Designing an antibody against a Flavobacterium receiver domain

The target is the receiver domain of a response regulator protein from Flavobacterium. The site is one face of a helix and the loops beside it.

Target sequence: MKKHIFIIDDDPISIIILKKNLELIAISEEIVTFSNGKDAFNHLEKEYLKNEQYVIFLDINMPEMNGWEFLNKVEHLITSQNTSIYLLTSSINKADMEKAKQFLLIEKYLSKPICKEVLIEIKEKNKL

The binder is an antibody Fv, with heavy (HC) and light (LC) chains each numbered sequentially.

Starting design: VH: EVQLVESGGGLVKPGGSLKLSCAASGFTDGIYIESWVRQTPEKRLEWVAMISADEDFRYYPDSVKGRFTISRDNAKNTLYLQMSSLRSEDTAMYYCARTEYDEPRQYWGQGTLVTVSA VL: DIQMTQSPASQSASLGESVTITCLASQTVRNRLAWYQQKPGKSPQLLIYAIDNLADGVPSRFSGSGSGTKFSFKISSLQAEDFVSYYCQQSYKLPYTFGGGTKLEIK

In silico complex, binder last:
């Protein structure tokens, strides 16, 4: 089964850090990055396949289409059966944590940067 | 020990060019971003260029975009700033800096002075 | 760009006193707020990152607080070496921006 790893974040330094950390734990899958939610949504709308696996690292705070708006738009397009979303923030807060529980697509709500130990857990859980 | 050493500053006329160097030594491999930061005579600090270790990422603020180019020579472990079309407002002390993201650490050089004057 | 407004621009104090410096962001910077110290003739040095985390080797008399758009930096029991300049900086969105600085002078 083909496996996809997406990083959706408007901060290019956050993308670099996460991508390098995934490479350091021997992730072999191609990592595709998007600097905004709109481009990521357009890509999924065109290319999403229910018989392939998706692991998505999604930043909440983005201009134009923030992480919450992205989640609302993809909710009817993609399914938690083959897609796991890791929702990222620079700062954890209780309101966002409770809001994240409302989305079946969201596997975990995490602070940036994601430490190596947590990325290894994500790798193992998703069989990457 | 870890060290960053800038060189190449000097006096240049408006419209001129200058290339700054920053030699790095004592660092281990890791996830890092290297930068040039300038401090004006009014003591204002400004990030003016950033580059990733693999050079896939470069960033410039609008104040210098199109005039400044950051680059690396990985064999020499040296960071460069090529400055062109220099203006009087580019007069500043130029520091190189390295931010490491494995353990949050930041290293700075001593600075090199650039003076743009007719 | 996110503007960082730092106050006061200068502050006088005596040895052993405490001082507080304020930094206001034009929009939220979440927890991506750092404080730097700069001694005369030297480069800036990181003191505090992520609002309230002391960098390695920084004495416990330094502290940070705040959230969102309003941040404070405090030095308790001022020492002679503390009478230098201080800057806040946000690292939430590019370009990363500094406050205008505060020069701390001995009375």

Residues labelled HC or LC are the binder's, and all others are the target's. Every structure and outcome here is computed, and none is measured. Each trial is compared with the working design, the best so far.

1. Is predicted binding preserved, improved or reduced by LC R to F at position 32 with LC L to Y at position 94? Greatly reduced. Originally LC R32 rests against S90, near the like-charged K112, and LC L94 against P12. The variant has no reliable pose, so neither aromatic ring can be singled out.

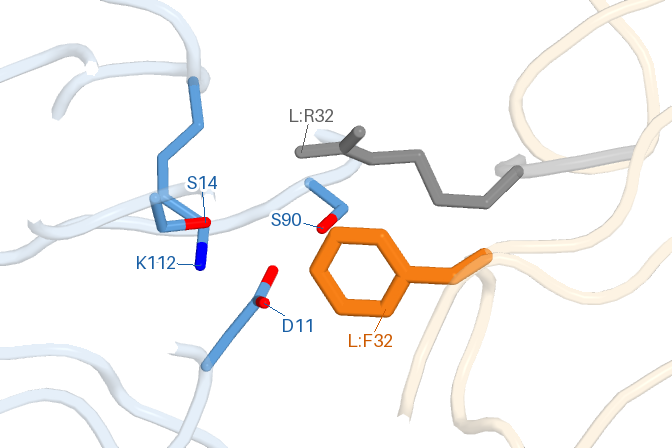
LC R to F at position 32 near D11, S14, S90 and K112, with the old side chain gray, the new one orange and target residues blue. These views use one predicted model apiece and draw its polar contacts as dashes; a bond that most other predictions lack is treated as absent in the text.

2. Does HC S to D at position 52 with HC A to Q at position 53 weaken or strengthen the modelled association? It strengthens it. HC D52 keeps serine's contact with I16 and adds a salt bridge to K20. HC Q53 lies against K20, where alanine made no steady contact, and HC D56 gains a bridge too. Surrounding this lysine with acids probably helps, though the mutations share the credit. Both enter the working design.

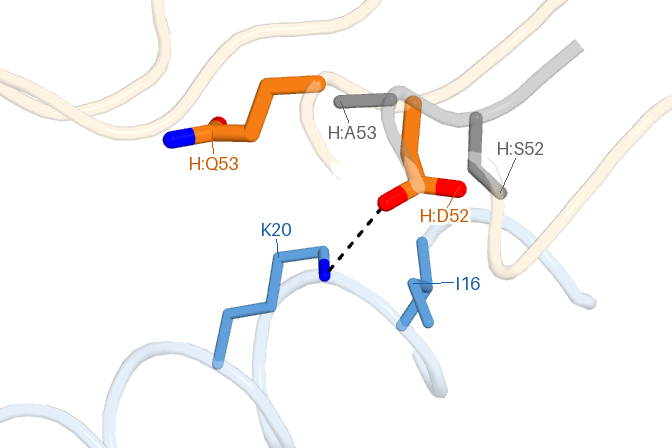
HC S to D at position 52 and A to Q at position 53, with I16 and K20.

3. Should HC Y to R at position 101 bind worse than the working design? Yes, far worse, by prediction. The tyrosine in CDR-H3 sits against I17, whereas arginine leaves the binder without a dependable pose. A charge probably suits this nonpolar surface poorly.

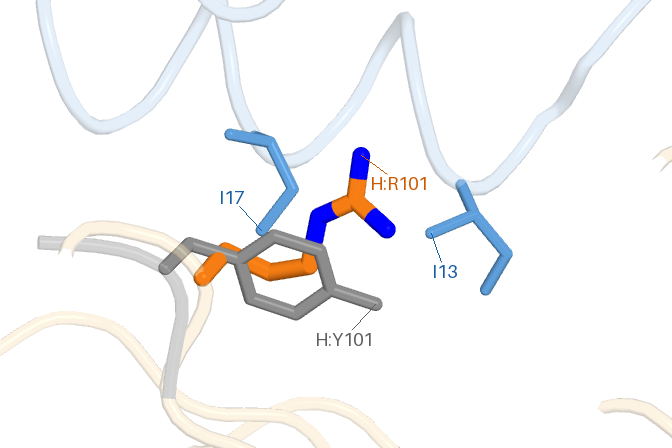
HC Y to R at position 101, with I13 and I17.

4. Is computed binding preserved, improved or reduced by HC D to E at position 56? Preserved. Either acid pairs with K20, so charge seems to matter more here than length. The working design keeps aspartate.

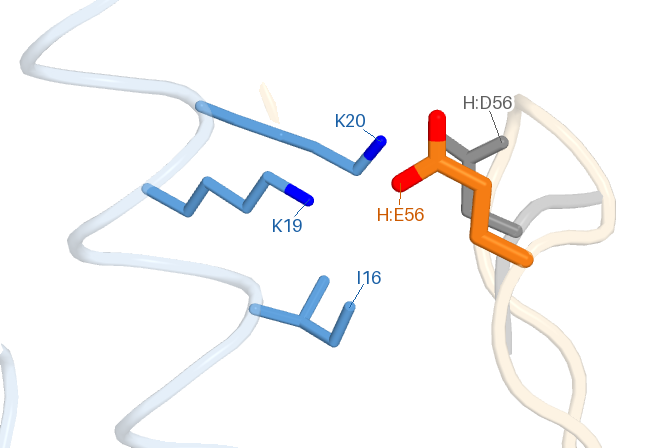
HC D to E at position 56, with I16, K19 and K20.

5. Does HC Y to F at position 101 with LC Y to F at position 96 weaken or strengthen predicted binding? It weakens it. HC F101 keeps I17 and adds I13, while LC F96 settles on I13, where tyrosine only grazed D11 and I13. However, HC I33 and HC F57 lose I13. This trial cannot tell which missing hydroxyl matters.

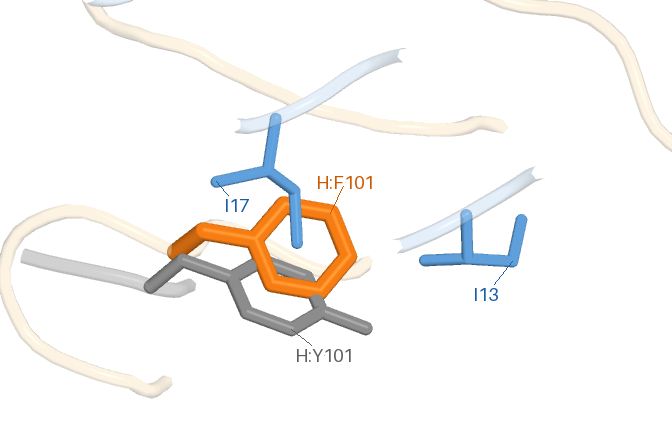
HC Y to F at position 101, with I13 and I17.

6. Should we expect worse binding from HC I to F at position 33 with LC R to M at position 32? No, about the same. HC F33 adds I16 to isoleucine's contacts with I13 and I17. LC M32 gives up S90, and the LC also loses contacts with S91 and P12. Gains and losses may cancel, and neither mutation is kept.

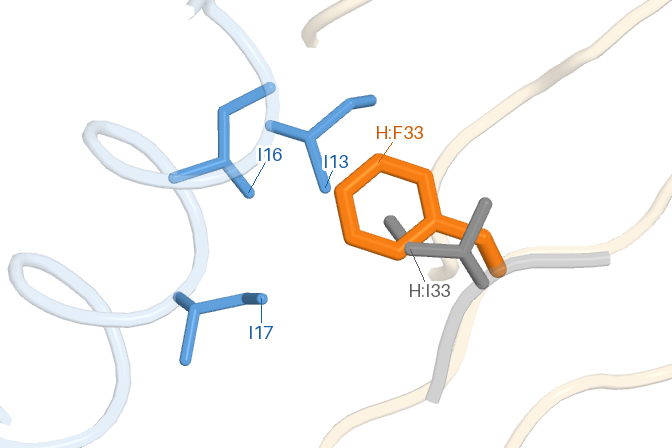
HC I to F at position 33, with I13, I16 and I17.

7. Is modelled binding preserved, improved or reduced by LC Y to I at position 92? Preserved. Tyrosine only brushes D11 and N61, and isoleucine makes no lasting contact, so the ring seems to contribute little. LC R32 gains a salt bridge to D11, with no net benefit. Tyrosine stays.

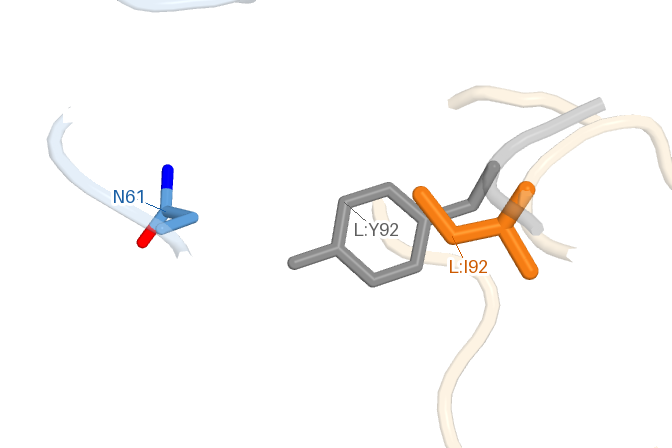
LC Y to I at position 92, with N61.

8. Does LC Y to F at position 96, alone, weaken or strengthen the computed association? It weakens it. Phenylalanine again meets I13, but HC I33 loses I13 and LC R32 loses S90. The hydroxyl may help seat the neighbouring side chains. This mutation could account for trial 5, leaving the effect of HC F101 unresolved.

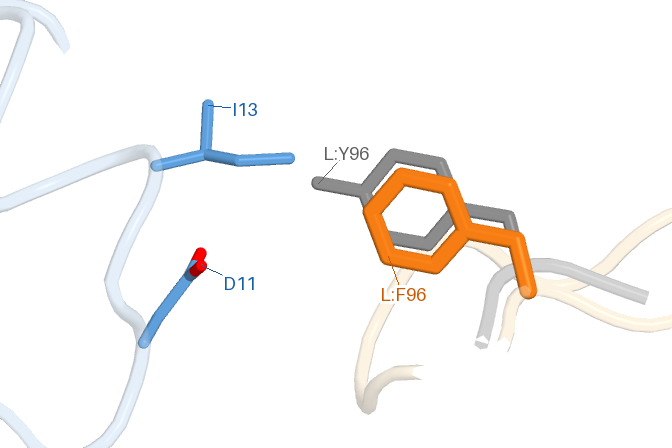
LC Y to F at position 96, with D11 and I13.

9. Is HC D to Q at position 54 expected to bind worse than the working design? Yes. Aspartate forms a salt bridge with K20, which neutral glutamine hardly reaches, and the bridge from HC D56 disappears too. The acids of CDR-H2 appear to work as a group.

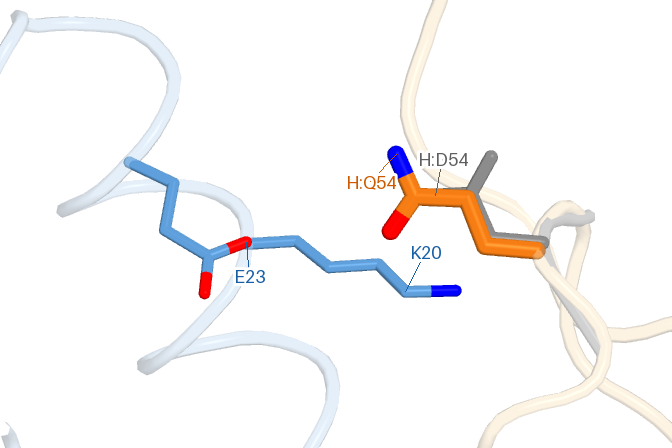
HC D to Q at position 54, with K20 and E23.

10. Is predicted binding preserved, improved or reduced by HC F to L at position 57 with LC L to H at position 94? Sharply reduced. HC F57 covers P12, I13 and I16, but leucine misses I13. LC H94 leaves P12 and only skims I13. Although HC M50 picks up I13, poorer coverage of this nonpolar patch is a plausible cause, and either mutation could be responsible.

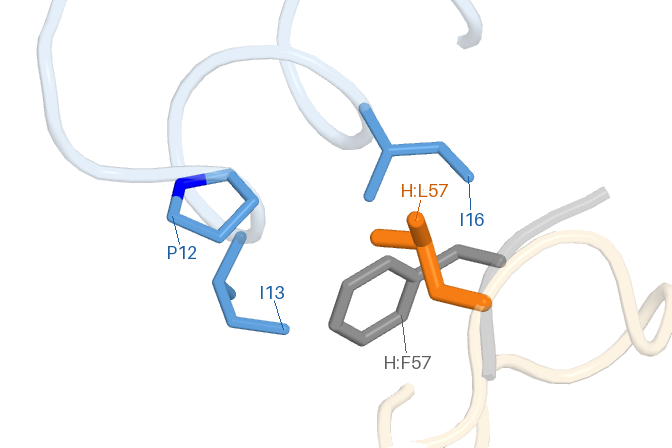
HC F to L at position 57, with P12, I13 and I16.

11. Does LC R to E at position 30 weaken or strengthen modelled binding? It strengthens it. Like arginine, glutamate lies against N61 and hydrogen-bonds to it, but it also bonds to S90, which may explain the gain. LC R32 trades S90 for a salt bridge to D11, though that bridge brought no benefit in trial 7. Glutamate joins the working design.

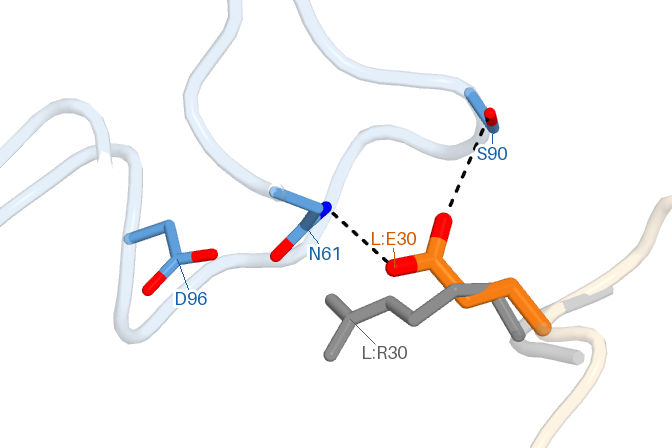
LC R to E at position 30, with N61, S90 and D96.

12. Should LC Y to R at position 92 bind worse than the working design? No, it is predicted to bind better. Tyrosine scarcely meets N61, while arginine forms a salt bridge with D10 and a hydrogen bond to the N61 backbone. These seem to outweigh two lost hydrogen bonds, from LC E30 to N61 and from LC N31 to the S90 backbone. Arginine is carried forward.

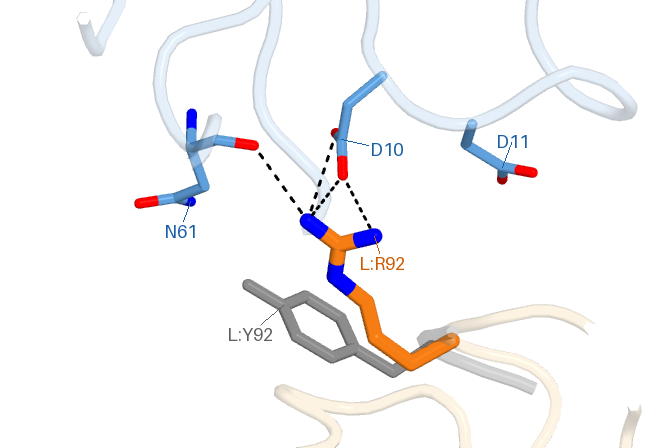
LC Y to R at position 92, with D10, D11 and N61.

13. Is computed binding preserved, improved or reduced by HC Y to E at position 101 with LC L to G at position 94? Greatly reduced. HC E101 keeps I17 and hydrogen-bonds to N21 but loses I13, while LC G94 has no side chain to cover P12. Lost nonpolar contact is the likely cost, though the two effects cannot be separated.

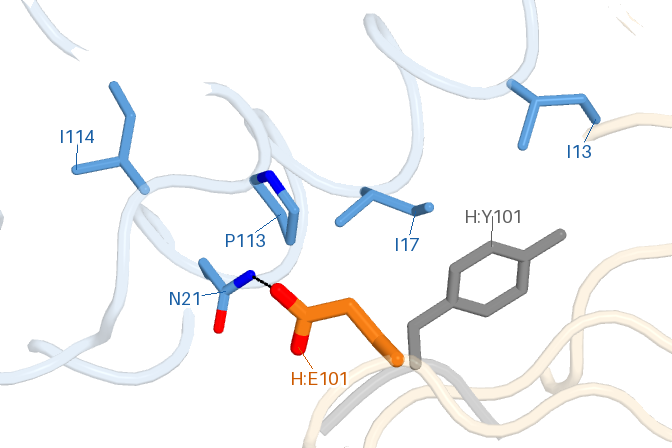
HC Y to E at position 101, with I13, I17, N21, P113 and I114.

14. Does LC E to Y at position 30 weaken or strengthen the predicted association? It weakens it. Both side chains lie against N61, so the contacts do not explain the difference.

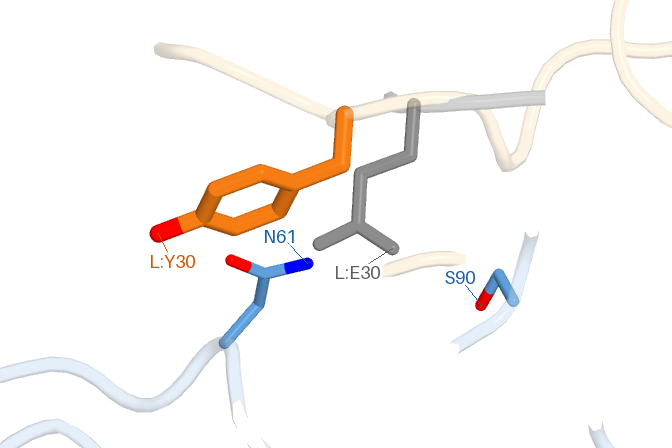
LC E to Y at position 30, with N61 and S90.

The best design comes from trial 12 and is predicted to bind far better than the start, with a confidently modelled interface. It carries HC D52, HC Q53, LC E30 and LC R92.

Final design: VH: EVQLVESGGGLVKPGGSLKLSCAASGFTDGIYIESWVRQTPEKRLEWVAMIDQDEDFRYYPDSVKGRFTISRDNAKNTLYLQMSSLRSEDTAMYYCARTEYDEPRQYWGQGTLVTVSA VL: DIQMTQSPASQSASLGESVTITCLASQTVENRLAWYQQKPGKSPQLLIYAIDNLADGVPSRFSGSGSGTKFSFKISSLQAEDFVSYYCQQSRKLPYTFGGGTKLEIK

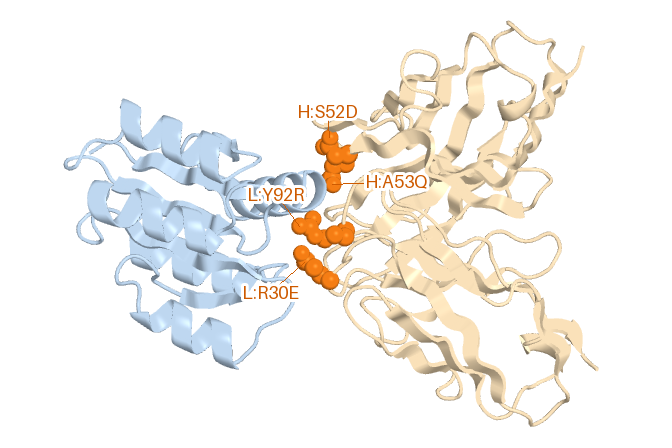
The final complex, with the target pale blue, the binder pale orange and side chains that differ from the start as orange spheres.

The predictions favor nonpolar cover for the target helix from P12 to L24, supplied by HC I31, HC I33, HC F57, HC Y101 and LC L94. They favor acids around K20 at HC positions 52, 54 and 56, with HC Q53 alongside, and accept either acid at 56. In the loops, they favor LC R92 opposite D10, and glutamate over arginine or tyrosine at LC position 30, beside N61.

They argue against a charge at HC position 101, removing the acid of HC D54 and removing the hydroxyl of LC Y96. Replacing LC L94 or HC F57 also looks risky, although those mutations are only tested in pairs.